# A helical minibinder against a Geminocystis LprI-like protein

The surface covered by this binder was mostly helical, with hydrophobic side chains set among polar and charged ones and a glycine-rich stretch to one side. It belonged to a lysozyme inhibitor LprI-like N-terminal domain-containing protein from Geminocystis.

Target sequence: MKMKESEAIEILNNRLKEVINKINLSLDLEGQNLLKKSQLTWIDYAQAKCELMADKFRGGTHQGLAYGYCFIEEQVNRIKELIAIENDHNNL

Starting binder, 92 residues: MSGVILEAVEKLLEELKESESAEEMVEILENAKEEIRRVAKTESGNLSVLLNPIDNFIWYAELSGDHEQVMESYDNWAARMRYWAEQADKDQ

The two are predicted to dock like this:
């Protein structure tokens, strides 16, 4: 499937939200608050990391592309992390 | 002196300063995405990157639900959006 970087990011954000919603169904309020804090922190981390990774192209058109590729990779990694958390809480 | 994309971002930032709830912030940010897409002449990597911090801020505001908490990081989000708007304007 051929798609723009921004379209891929949007699809992966939706998948992240789906996984988070599923995990929330199995958590009590305190657990849900911990997941929320974890996700807020992840959003900041992913942006900061990808700004750093793209900085070698500062000011050029490749900077945006490098940022986007980095952010997609971070989204995929986060989905894997969240699925692992879900599996651990459900005792596999 | 400023380009059309940066102007759209500056309007967004002024509306966020006047917002009173996280829900209002989400609405402002969603409307700004539509405005930015409309005023941009061409798509580019930097335009796509600008839309990412806006989407991330939307999710941040949705997850937090707390206007005061979200506004504590306003300056960081504003700087991020301004930078990418300036880069996107160069591509127009």
């Amino acid at each position: 499937m051929k798609m723009k970087e921004s379209e891929a990011i949007e699809i992966l954000n939706n998948r992240l939200k789906e996984v988070i919603n599923k995990i929330n169904l199995s958590l009590d309020l305190e657990g849900q608050n911990l997941l929320k804090k974890s996700q807020l922190t992840w959003i900041d981390y992913a942006q900061a990391k990808c700004e750093l990774m793209a900085d070698k192209f500062r000011g050029g058109t490749h900077q945006g592309l490098a940022y986007g590729y980095c952010f997609i990779e971070e989204q995929v990694n986060r989905i894997k992390e969240l699925i692992a958390i879900e599996n651990d809480h459900n005792n596999l | 002196m400023s380009g059309v994309i940066l102007e759209a971002v500056e309007k967004l930032l002024e509306e966020l300063k006047e917002s009173e709830s996280a829900e209002e912030m989400v609405e402002i940010l969603e409307n700004a995405k539509e405005e930015i897409r409309r005023v941009a002449k061409t798509e580019s990597g930097n335009l796509s990157v600008l839309l990412n911090p806006i989407d991330n801020f939307i999710w941040y505001a949705e997850l937090s639900g707390d206007h005061e908490q979200v506004m504590e990081s306003y300056d960081n989000w504003a700087a991020r959006m301004r930078y990418w708007a300036e880069q996107a304007d160069k591509d127009q």

Nothing was measured in the laboratory: all structures and effects on binding came from computation. The binder met the target mainly through its helices 3 and 4. Each mutant carried three binder swaps and was compared with the working design, the best so far, which it replaced only if it improved on it.

## Helix 3 and the target's central face

E43->K, L63->M and D91->G together were predicted to be damaging. The binder's loop residue E43 had formed a salt bridge with target K4, which lysine, bearing the same charge as K4, could not keep. On helix 3, methionine retained leucine's contacts with target Q39 and L40 and added K36, while position 91 remained peripheral. The lost charge pair was one plausible cause, and the starting design stayed in place.

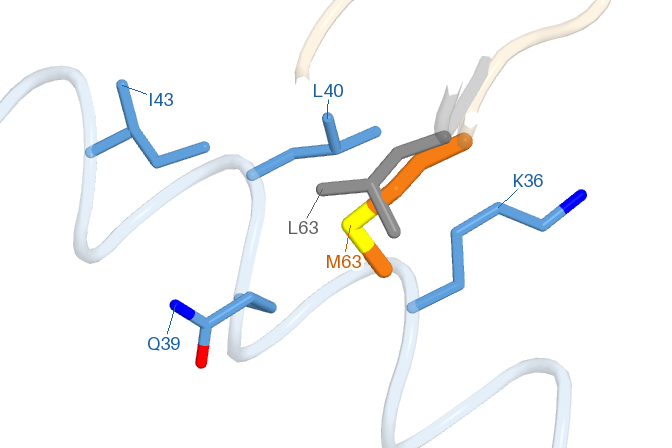
Binder L63->M beside target K36, Q39, L40 and I43, with the old side chain gray, the new one orange and target residues blue. The close-ups each come from a single predicted structure, whose polar contacts are dashed; the discussion ignores those that don't recur across predictions.

The mutant with D55->E, N56->Q and E62->A was expected to enhance affinity. The salt bridge to target K17 passed from binder position 62 to the lengthened acid at 55. Glutamine at 56 hydrogen-bonded to target N13 instead of Q47, leaving I43 but still resting against Q47 and F71. Extra reach may have suited both positions, although no swap was tested alone. All three entered the working design.

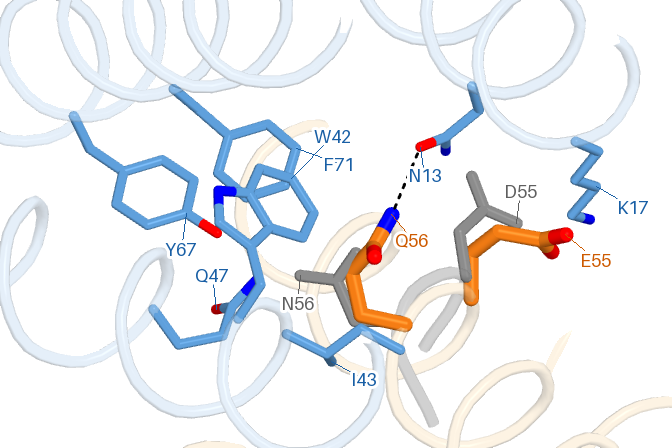
Binder N56->Q and D55->E with target N13, K17, I43, Q47 and F71.

Q56->T, Y60->R and L63->A were computed to be strongly unfavorable. No reliable bound arrangement emerged, so new contacts could not be read. Threonine was probably too short to reach target N13, and alanine offered little to replace binder L63 against target K36, Q39 and L40.

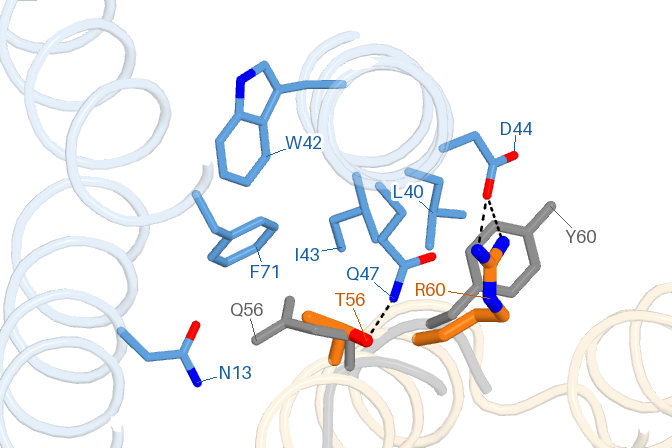
Binder Q56->T and Y60->R with target N13, L40, I43, D44, Q47 and F71.

For N52->Y, N76->S and Q87->A, the prediction was severe damage. Binder N52 had hydrogen-bonded to target Y67 and lain against Y67 and F71; tyrosine lay instead against target S6, I9 and G68. Binder Q56 also lost its bond to target N13, suggesting that the ring disturbed its neighbors. The two helix 4 swaps had little contact to lose.

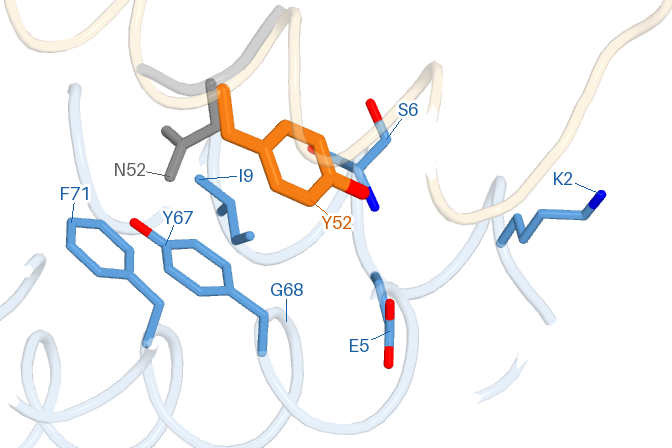
Binder N52->Y among target S6, I9, Y67, G68 and F71.

Combining Q56->K, Y60->H and Y83->R was expected to reduce affinity sharply. The binder shifted on the target. Lysine gained a salt bridge to target D44 but gave up N13 and F71, histidine held L40 without I43, and arginine lost tyrosine's hydrogen bond to target Q63. The new charge pair apparently could not offset these losses.

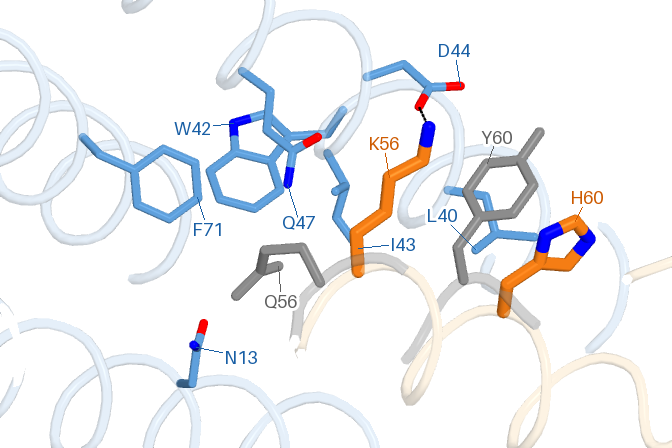
Binder Q56->K and Y60->H with target N13, L40, I43, D44, Q47 and F71.

W59->L, Y60->F and Q69->Y were predicted to be highly damaging. Binder W59 had spread its broad ring across target L16, K17, I20, Q39 and I43, whereas leucine reached only K17 and I43. Phenylalanine kept tyrosine's contacts with target L40 and I43, and position 69 still only grazed L40. The loss of tryptophan's surface was therefore the likeliest explanation.

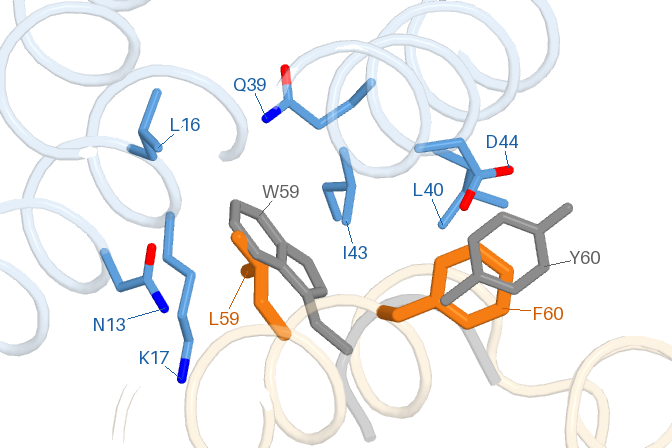
Binder W59->L and Y60->F with target L16, K17, Q39, L40 and I43.

## Where helices 3 and 4 share the surface

A mutant carrying L63->I, Q69->W and Y83->R was computed to be very unfavorable. Its placement on the target was too uncertain to interpret. It altered both binder L63, against target K36, Q39 and L40, and binder Y83, against target Q63, so either site or the bulky new tryptophan could have mattered.

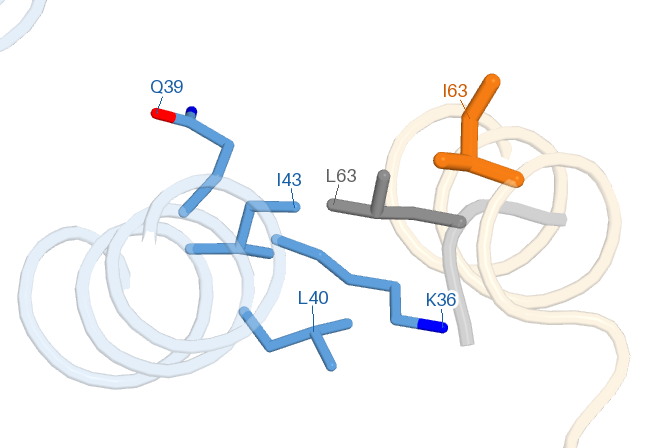
Binder L63->I, laid onto the earlier design's pose, with target K36, Q39, L40 and I43.

G45->A, Q56->N and W77->S were expected to reduce affinity. Alanine made new contact with target G64 and L65, while asparagine returned to hydrogen-bonding with target Q47 instead of N13. On helix 4, serine abandoned the hold of binder W77 on target I43 and Q47. Uncovering that patch may have outweighed the added contact.

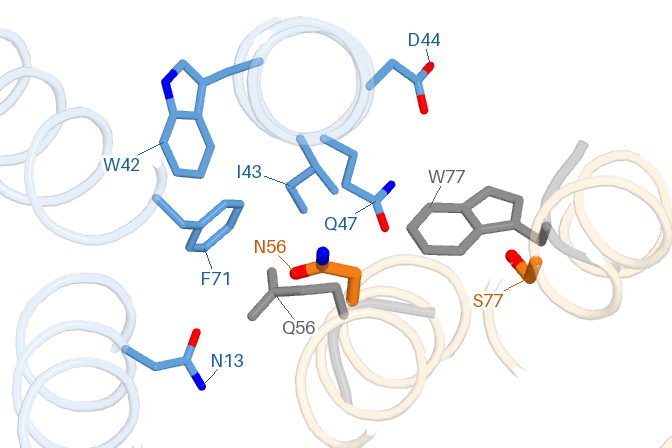
Binder Q56->N and W77->S with target N13, I43, D44, Q47 and F71.

With E43->L, N52->F and R80->N, the predicted damage was large. The binder found no dependable position. Its E43 had made no lasting contact in this working design, but its R80 had paired with target E51, a salt bridge that neutral asparagine could not form. A ring at binder position 52 had now twice accompanied a large setback, perhaps for lack of room.

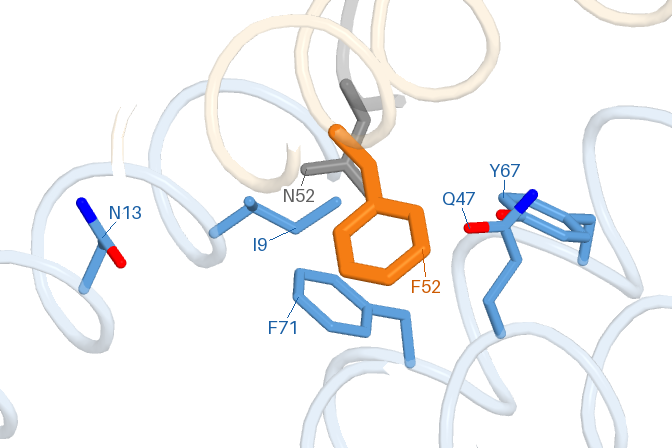
Binder N52->F with target I9, N13, Q47, Y67 and F71.

G45->S, P53->A and Y60->M were computed to be favorable. Serine settled against target G64 and L65, as alanine had, and binder N46 regained the starting design's hydrogen bond to the target G64 backbone. Methionine covered target L40 and I43 as tyrosine had, although binder N52 lost its bond to target Y67. Position 53 made little contact either way, but replacing glycine and proline may have steadied helix 3. All three swaps joined the working design.

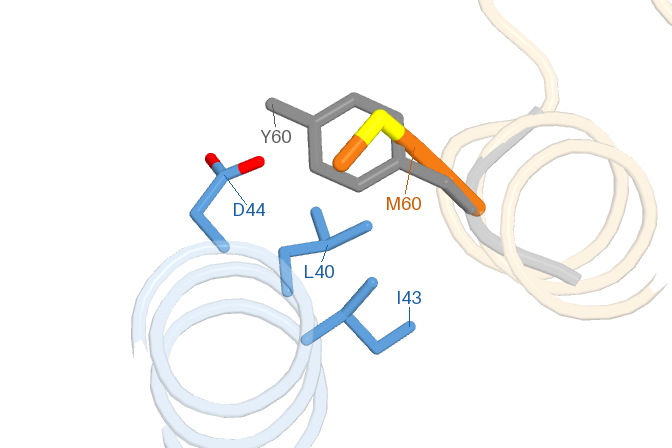
Binder Y60->M with target L40, I43 and D44.

## The flanks around target Q63 and L40

S64->W, Y83->H and D91->N were predicted to be damaging. Tryptophan leaned on target L40, but binder M60 lost target I43, possibly through crowding. Histidine preserved the hydrogen bond to target Q63 without tyrosine's close packing, which hinted that the larger ring also mattered. Position 91 still only skimmed target T61.

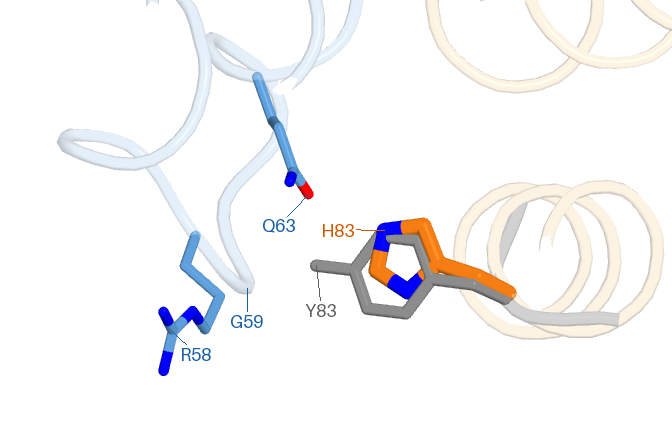
Binder Y83->H with target R58, G59 and Q63.

The swaps S48->Q, L63->Q and W84->L were expected to reduce affinity greatly. No trustworthy complex was obtained. The mutant put a polar amide where leucine had met target Q39 and L40, and removed the tryptophan that had covered target Q63, G64 and Y67. Weakening both flanks was a possible cause.

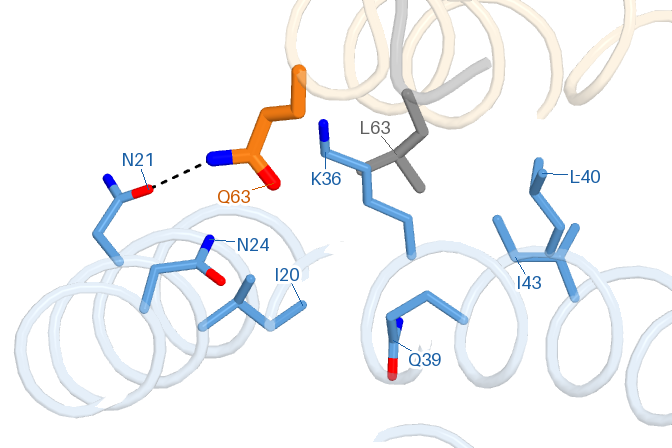
Binder L63->Q with target I20, N24, K36, Q39, L40 and I43.

N46->D, L63->V and Y83->K were computed to be strongly unfavorable. Aspartate kept the hydrogen bond to the target G64 backbone. The shorter valine, however, lost target Q39 and L40, and lysine only brushed target Q63. Those losses offered a likelier explanation than the new acid did.

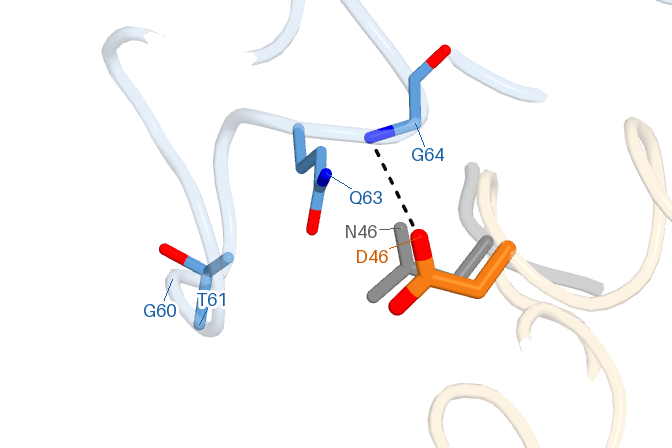
Binder N46->D with target G60, T61, Q63 and G64.

Together, A53->F, L63->I and D91->N were expected to reduce affinity. Phenylalanine reached target Q47, E51 and Y67, isoleucine held Q39 and L40 and added K36, and position 91 stayed marginal. Meanwhile binder M60 and W77 lost target I43, and binder R80 lost target Q47. The new bulk may have displaced useful contacts.

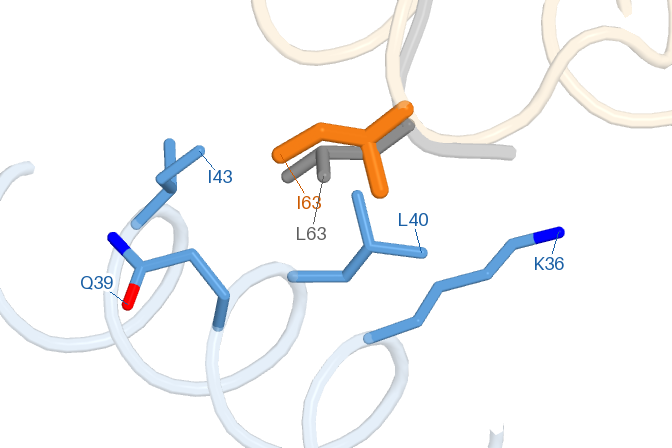
Binder L63->I with target K36, Q39, L40 and I43.

M60->K, W84->Y and D91->S were predicted to be tolerated, with no clear change. Lysine's hydrocarbon stem still covered target L40 and I43, while its charged tip paired with D44. Tyrosine met target Q63 and Y67 only lightly, and serine made no lasting contact. A gain at 60 may have balanced a loss at 84; the swaps were not kept.

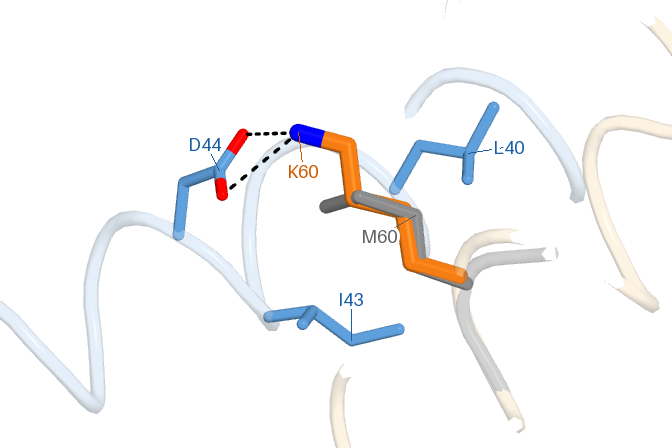
Binder M60->K with target L40, I43 and D44.

For M60->W, L63->Y and Y83->E, the computed effect was unfavorable. Tryptophan traded target I43 for K36, and tyrosine left L40, reaching I20 and hydrogen-bonding to N24. Glutamate lost target Q63, and the salt bridge from binder E55 to target K17 disappeared. The larger rings seemed to rearrange the interface without improving it.

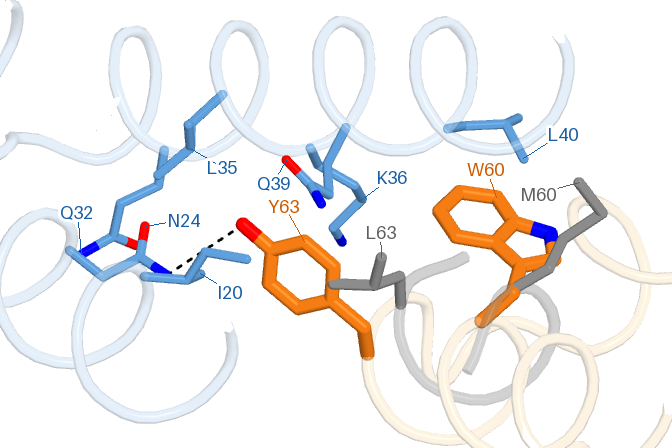
Binder L63->Y and M60->W with target I20, N24, K36, Q39 and L40.

## What the target wanted

The best design overall carried G45->S, P53->A, D55->E, N56->Q, Y60->M and E62->A, and was predicted to be far more advantageous than the start.

Final binder: MSGVILEAVEKLLEELKESESAEEMVEILENAKEEIRRVAKTESSNLSVLLNAIEQFIWMAALSGDHEQVMESYDNWAARMRYWAEQADKDQ

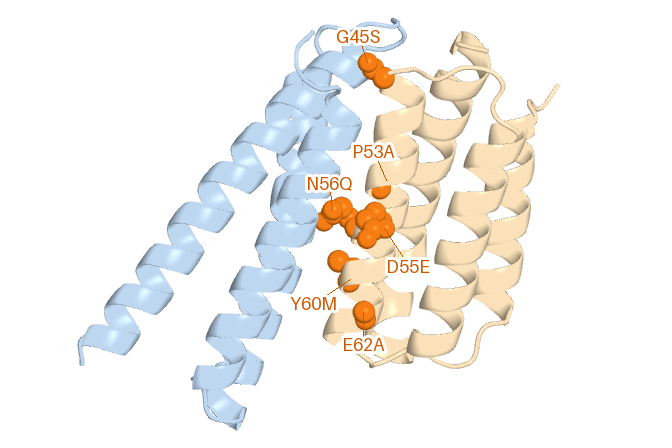
The final complex, with the target pale blue, the binder pale orange and side chains that differ from the start as orange spheres.

Because swaps came in groups, preferences at single positions remained inferences. The predictions favored a hydrophobic center, with binder W59, L63 and W77 covering the target surface around L16, L40 and I43. Binder position 60 needed to span target L40 and I43, as methionine, tyrosine and lysine did. On helix 4, the aromatic Y83 and W84 covered target Q63, with tyrosine at 84 accepted in one combination. Nearby, the small binder S45 and V49 lay against target G64, and binder N46 bonded to its backbone.

The favored polar residues had matching reach and charge: binder Q56 for target N13, binder E55 for target K17, binder R80 for target E51 and binder E43 for target K4. The predictions argued against rings at binder positions 52 and 53, shrinking W59 or W77, and replacing L63 or Y83. Added contacts generally did not help when established ones were lost in exchange.